# Mutating a minibinder against an LpdD-like protein

The starting design is a 66-residue helical minibinder that rests its first and third helices on an LpdD-like chaperone-like domain-containing protein from Bacillales. Nothing here is measured: every structure and every effect is a prediction.

Target sequence: MSIRPIRIRLRAVPMGDDLALLISGGREHIGAVATAYREGDGVKVETHVLPGHREGELAAETARLAALSLNCTVTVAMGIHQDEATREEIDHIVGTVRRLVEKELGRRGFRDAESRS

Starting design: MSEEDKLEERILRQMVVPAVLAQDIPALEVVLAIAERKNKEKPSSDMKFMINTIKEIIEKMKERQQ

Modelled complex:
């Protein structure tokens, strides 16, 4: 089967020095929430998953990466739904989310580097 | 901590993002080695946080590839 298109959005909402990332697509909802924060010298990621397995892992990995990249607490809320999605369509969704995350983190990191150089 | 030290840590954190998204374990291991060397010379909680988080990311990547 061919891959059906799906629109995926990423919205970044500042909360003081911390960040919320809202990632949604298709029929928008909340399927998983993950919060990454520092605890001592380590990172903690707390995840709550309402639907299947892939959104929870992607939300947790996104939160961990963003918290490392920006050195702050990050909450990711993720809800992407495509009826009867194939494995190929799920892989496409994951790739799209990762590209959106790269763009957002690069934008914030690039701005900070420019202000210091 | 000097302003130069803070900039170096920020640059390391920014190097991590593309390496993680490309799932480039060798690149992450280079960043990790640099971070560990800097932490030995001048220990800091920010550097330890970075080191420990990069290690977790690498571990999870290796688990997926098995």
């Amino acid at each position: 089967m061919s891959i059906r298109p799906i629109r995926i959005r990423l919205r970044a909402v500042p909360m003081g020095d911390d960040l919320a990332l809202l990632i949604s697509g298709g029929r928008e909802h909340i399927g998983a929430v993950a919060t990454a924060y520092r605890e001592g010298d380590g990172v903690k990621v707390e995840t709550h998953v309402l639907p299947g397995h892939r959104e929870g892992e992607l939300a947790a990995e996104t939160a961990r990466l963003a918290a490392l990249s920006l050195n702050c607490t990050v909450t990711v809320a993720m809800g992407i739904h495509q009826d009867e999605a194939t494995r190929e369509e799920i892989d496409h969704i994951v790739g799209t989310v990762r590209r959106l995350v790269e763009k957002e983190l690069g934008r914030r990191g690039f701005r900070d580097a420019e202000s210091r150089s | 901590m000097s302003e130069e030290d803070k900039l170096e840590e920020r640059i390391l954190r920014q190097m991590v993002v593309p390496a993680v998204l490309a799932q480039d374990i060798p690149a992450l291991e280079v960043v990790l080695a640099i971070a560990e060397r800097k932490n030995k010379e001048k220990p800091s909680s920010d550097m330890k946080f970075m080191i420990n988080t990069i290690k977790e990311i690498i571990e999870k990547m290796k688990e997926r590839q098995q």

On binder helix 1, V16, V17, V20 and L21 cover a hydrophobic patch formed by target L65, L68 and L105. On helix 3, F49 and T53 lie against target V43 and L68, flanked by salt bridges from D46 to target R38 and from E56 to target R64. Residues belong to the binder unless marked as the target's, and each mutant is compared with the baseline, the best design so far.

## Q14M

Q: Q14, on helix 1, hydrogen-bonds to the backbone of target G109. What does Q14M do to binding?

A: Predicted binding weakens. Methionine finds no lasting partner, and V17 loses target L105. The missing hydrogen bond is a likely cause.

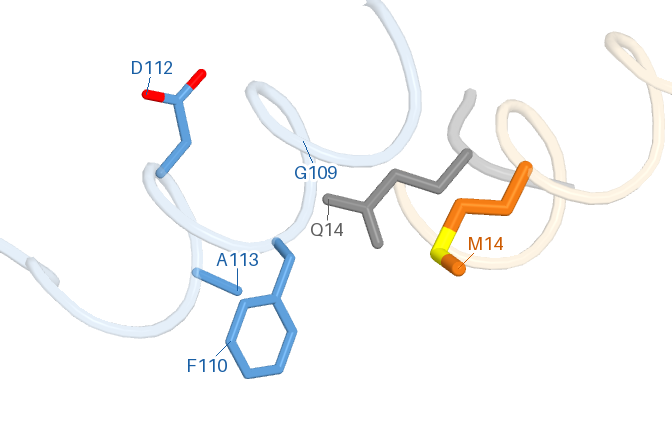
Q14M near target G109 and D112, with the old side chain gray, the new one orange and target residues blue. Dashes in these pictures mark polar contacts in a single prediction; the discussion ignores those that don't recur across predictions.

## S45E and T53I

Q: On helix 3, the S45 backbone hydrogen-bonds to target R38, while T53 touches target V43, R64 and L68. Are S45E and T53I beneficial?

A: No, they are predicted to be very detrimental. No reliable bound arrangement emerges, so contacts cannot tell us which mutation is responsible.

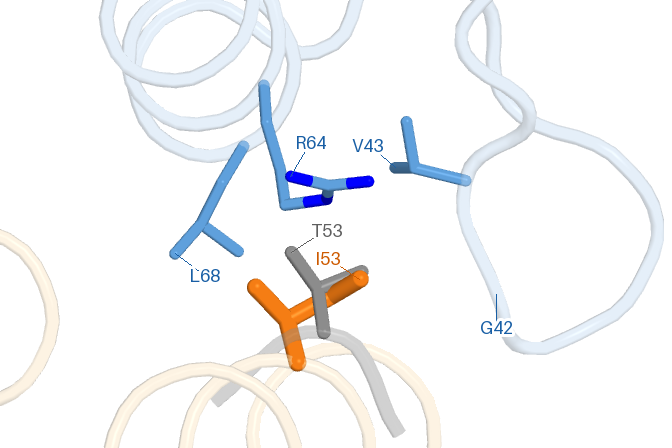
T53I among target G42, V43, R64 and L68.

## I57M

Q: I57, on helix 3, leans on target R64. Is I57M neutral?

A: Yes, modelled binding is about the same. Methionine keeps that contact and reaches target L65, but V16 loses target L68, perhaps an even trade. I57 stays.

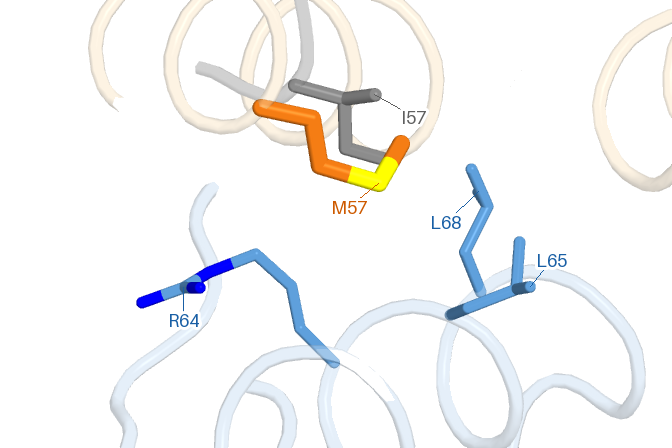
I57M beside target R64, L65 and L68.

## R64D

Q: The binder's own R64, on helix 3, sits near another positive charge, target R98. How does R64D affect the bound state?

A: Its predicted stability hardly changes. Aspartate removes the like-charge pairing without gaining a steady contact, suggesting that the repulsion costs little.

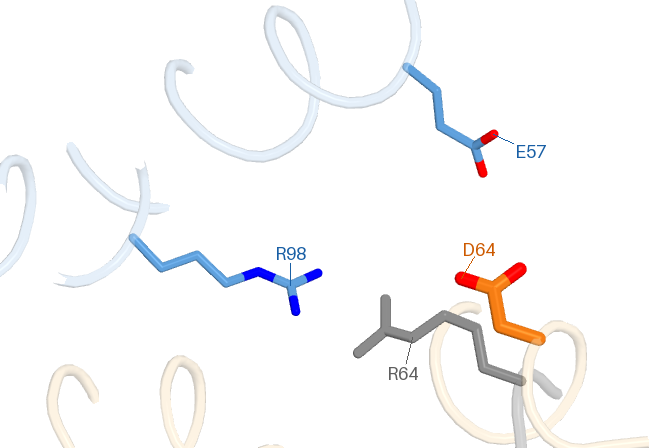
Binder R64D with target E57 and R98.

## R13T, F49Q and T53W

Q: R13, on helix 1, touches target L68 and S69. F49 covers target R38, G42, V43 and L68, and T53 meets target V43, R64 and L68. Should R13T, F49Q and T53W worry me?

A: Yes, predicted binding is far worse, with no dependable placement. Losing an aromatic ring while crowding its neighbour could spoil the fit, though the three effects cannot be separated.

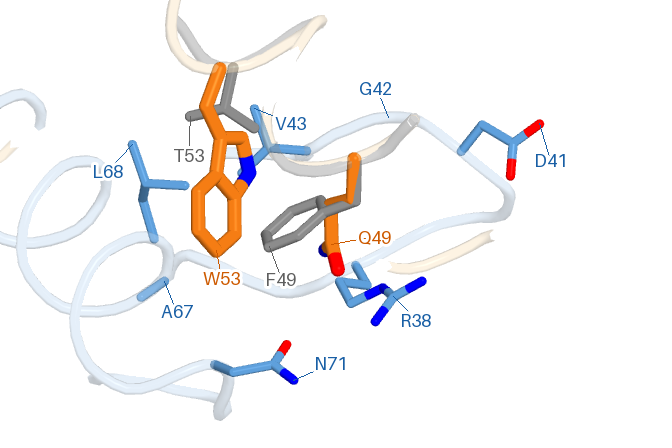
F49Q and T53W laid onto the baseline pose, near target R38, V43 and L68.

## D46E and T53I

Q: D46 forms a salt bridge with target R38, and T53 contacts target V43, R64 and L68. Keep or cut D46E with T53I?

A: Cut, as computed binding worsens. The salt bridge survives, but I53 trades target R64 for target G42, and M50 loses target L68. Either larger side chain might unsettle helix 3.

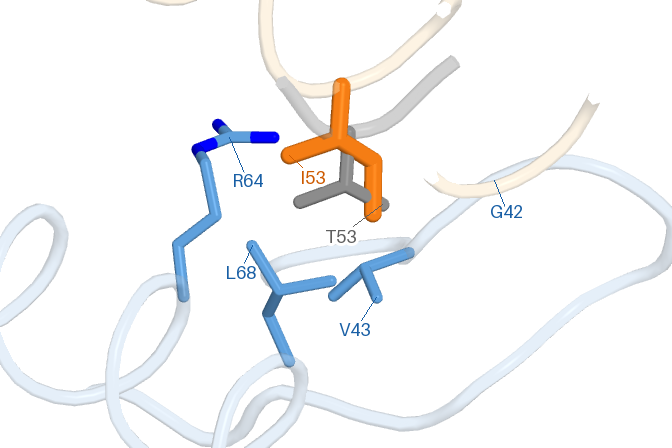
T53I with target G42, V43, R64 and L68.

## R10H, F49Y and T53I

Q: R10, on helix 1, touches target D112 near target R116, while F49 and T53 cover the patch around target V43 and L68. What follows from R10H, F49Y and T53I?

A: Binding is predicted to weaken. H10 has no steady partner, Y49 gains target D41 but loses target L68, and I53 keeps threonine's contacts. All three mutants containing T53I fare worse, making it a suspect, although none isolates it.

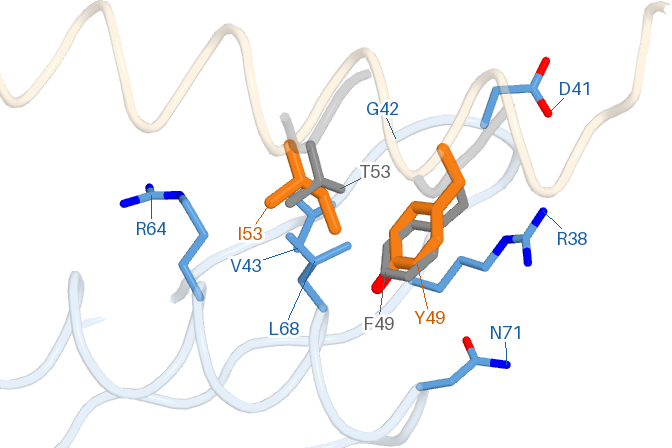
F49Y and T53I near target D41, V43, R64 and L68.

## R64N

Q: Binder R64 still neighbours target R98. Does R64N help?

A: No, it is inconsequential in the prediction. Asparagine holds no lasting contact, again suggesting that this position matters little.

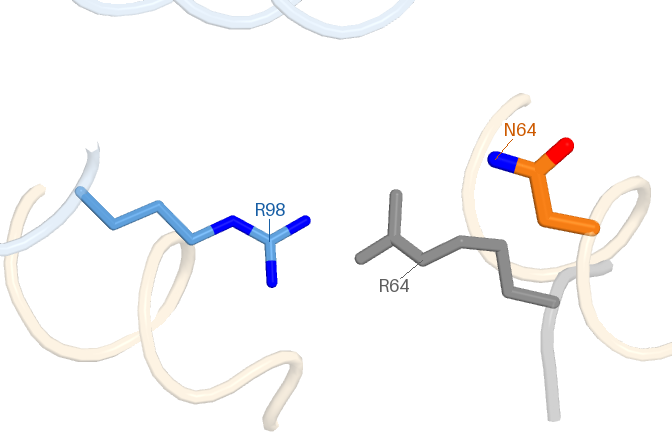
Binder R64N and target R98.

## Q14N, V20K and F49R

Q: Q14 bonds to target G109, V20 rests on target L65, and F49 spans target R38, G42, V43 and L68. Are Q14N, V20K and F49R neutral together?

A: No, the predicted loss is large, and the binder has no convincing pose. Putting two charges on largely hydrophobic surfaces is a plausible cause, and the shorter N14 may contribute.

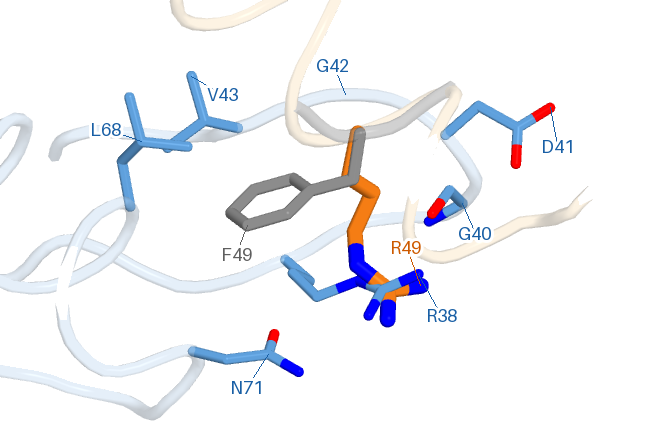
F49R laid onto the baseline pose, near target R38, V43 and L68.

## V17Q and R64E

Q: V17 nestles against target L65 and L105, and binder R64 lies near target R98. How do V17Q and R64E affect the complex?

A: The modelled complex is destabilised. Q17 keeps target L105 and hydrogen-bonds to target S69, but both it and L21 lose target L65 as contacts shift. E64 sits near the acidic target E57 and E61. Poorer hydrophobic cover, new repulsion or both could be responsible.

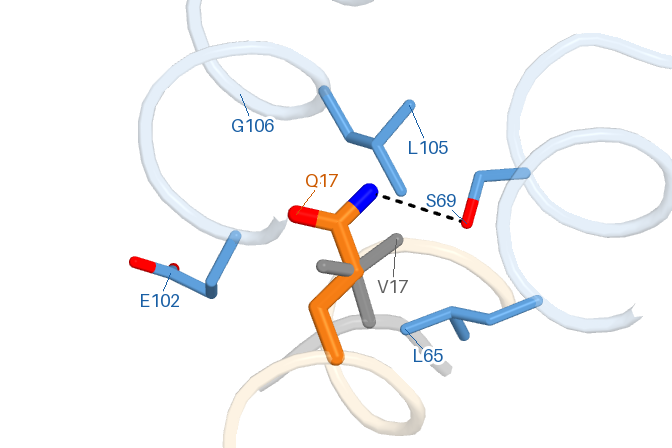
V17Q among target L65, S69 and L105.

## P18K

Q: P18, within helix 1, only grazes target E102. Should I fear P18K?

A: No, it is expected to enhance binding, and it joins the baseline. Lysine also just brushes target E102, but V20 now reaches target E61, while Q23 and S45 gain hydrogen bonds to target R98 and D41, respectively. Removing a helix-distorting proline may let the binder settle better.

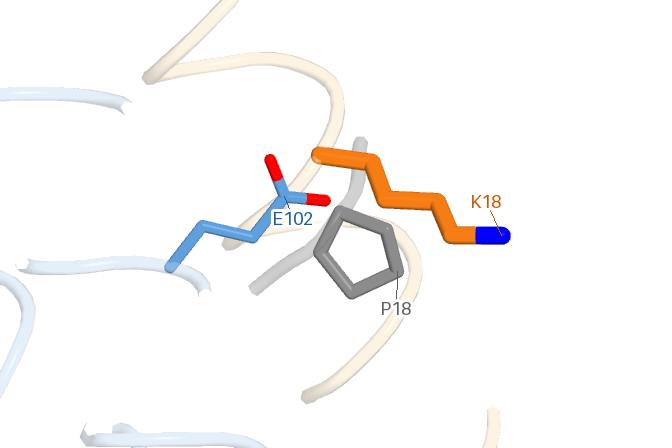
P18K beside target E102.

## Q23N and D46G

Q: Loop residue Q23 hydrogen-bonds to target R98, and D46 pairs with target R38. What is the call on Q23N with D46G?

A: Cut, since predicted binding falls sharply. Both replacements scarcely reach their partners, and V20, S45 and E56 also shed contacts. Shortening both side chains probably loosens the interface, and glycine may weaken helix 3.

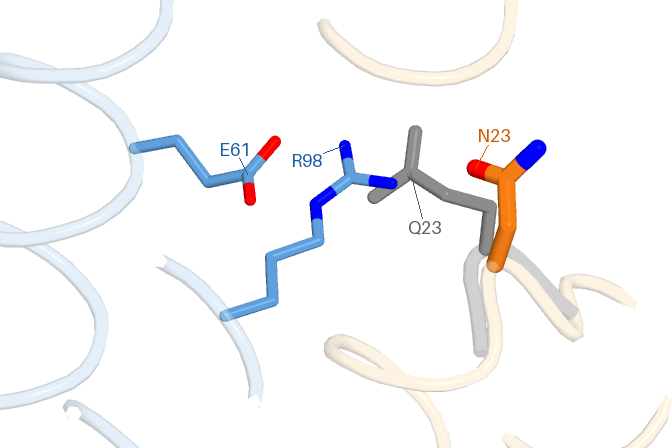
Q23N near target E61 and R98.

## Q23Y, K48N and E56Y

Q: Q23 bonds to target R98. On helix 3, K48 touches target D41, and E56 meets target V43 and pairs with target R64. What do Q23Y, K48N and E56Y do?

A: Modelled binding becomes much weaker, with no trustworthy pose. Swapping polar partners for bulky rings may be the problem, but no single mutation can be blamed.

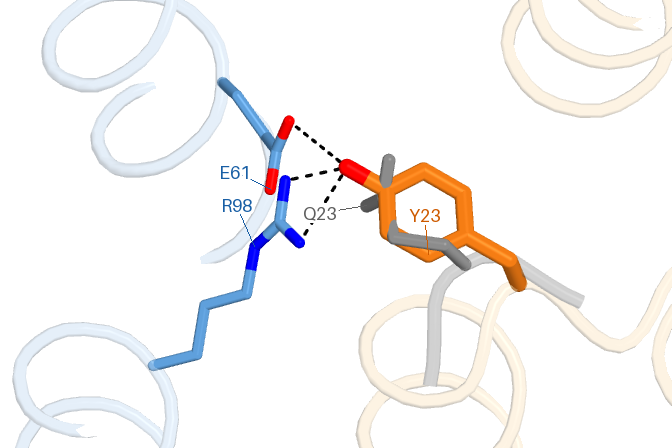
Q23Y near target E61 and R98.

## K6R

Q: K6, early in helix 1, has no steady target contact. Is K6R beneficial?

A: No, predicted binding barely moves. Arginine keeps the charge and likewise finds no partner, so K6 stays.

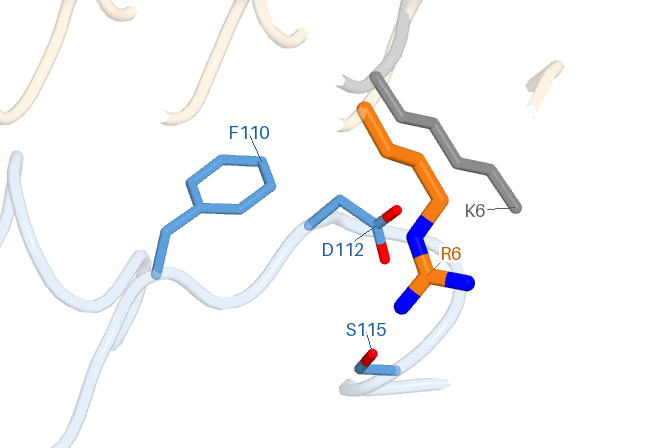
K6R with target F110, D112 and S115.

## L21V, R37E and M50I

Q: L21 touches target R98 and E102, M50 touches target L68, and R37 on helix 2 has no lasting contact. Are L21V, R37E and M50I neutral?

A: No, they are predicted to be beneficial, and all three enter the baseline. Their contact partners are unchanged, leaving the gain unexplained and the credit shared.

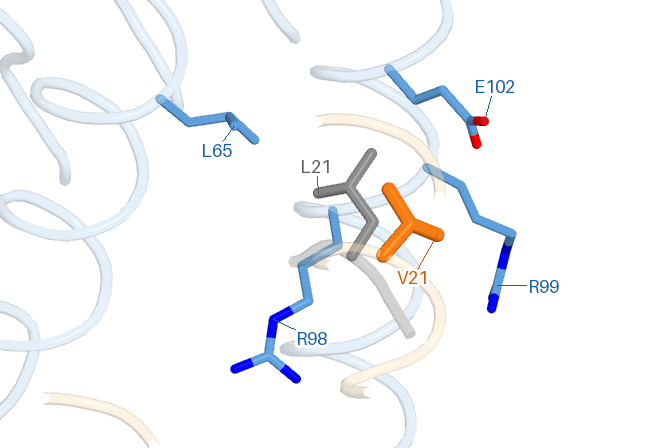
L21V among target L65, R98, R99 and E102.

## M1S and D46N

Q: M1, at the binder's tip, has no steady partner, while D46 forms its salt bridge with target R38. How do M1S and D46N affect the bound state?

A: It is computed to be more stable, so both carry forward. S1 remains free, and N46 hydrogen-bonds to target R38. These contacts offer no clear reason for the gain.

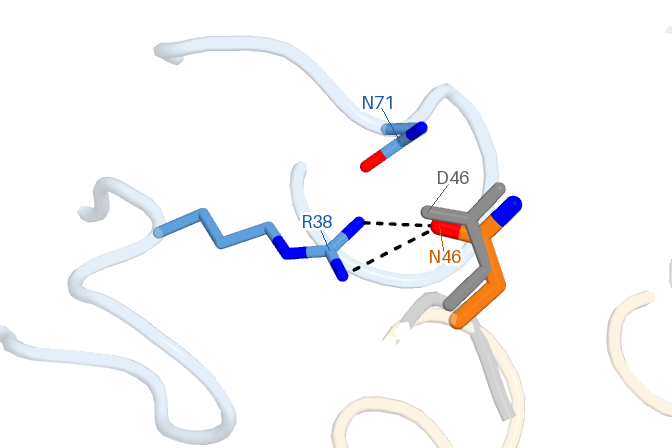
D46N beside target R38 and N71.

## N46D

Q: N46 now hydrogen-bonds to target R38. Should reverting it with N46D concern me?

A: No, predicted binding stays about level, and the baseline keeps N46. The salt bridge returns, while R10 loses a contact with target A113. Either side chain seems to suit target R38, so D46N alone is unlikely to explain the previous gain.

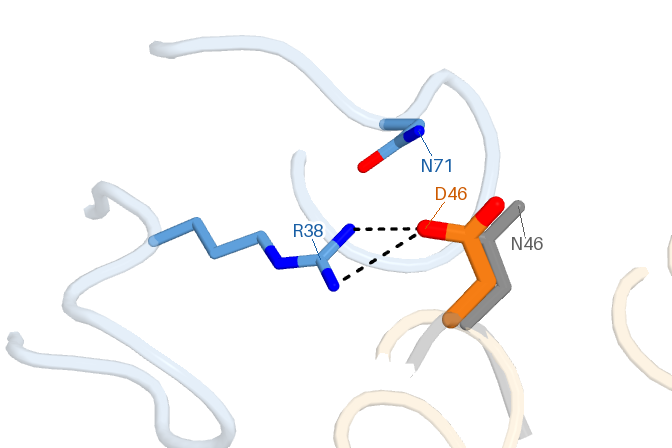
N46D beside target R38 and N71.

## What this target wants

The best design carries M1S, P18K, L21V, R37E, D46N and M50I. It is predicted to bind far better than the start, with a confidently modelled interface.

Final design: SSEEDKLEERILRQMVVKAVVAQDIPALEVVLAIAEEKNKEKPSSNMKFIINTIKEIIEKMKERQQ

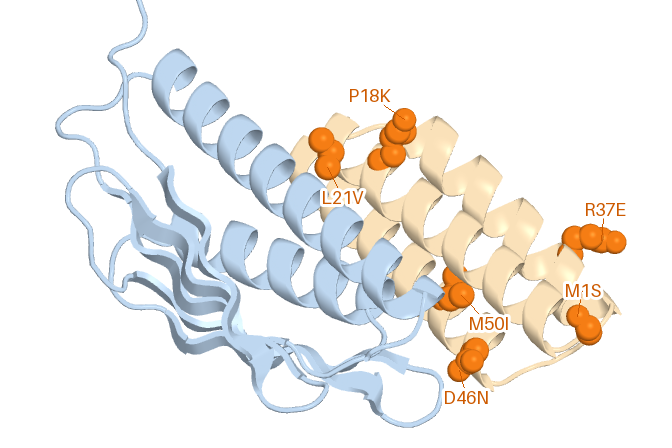
The final complex, with the target pale blue, the binder pale orange and side chains that differ from the start as orange spheres.

The predictions favor hydrophobic cover over target V43, L65, L68 and L105. Valines at binder positions 16, 17 and 20 supply it, along with the aromatic F49, the aliphatic I50 and the small T53. They also favor lysine over proline at position 18, probably for the sake of helix shape.

Around the rim, the favored design uses polar side chains long enough to reach their partners: Q23 for target R98, asparagine or aspartate at 46 for target R38, and E56 for target R64. Glutamine also fares better than methionine at 14, while the single mutations at binder positions 6, 57 and 64 make little difference.

The predictions argue against polar or charged replacements at 17, 20 and 49, larger side chains at 53, and shortened or bulky replacements for Q23, as well as glycine at 46 or tyrosine at 56. These warnings come from combined mutations, so each one remains an inference.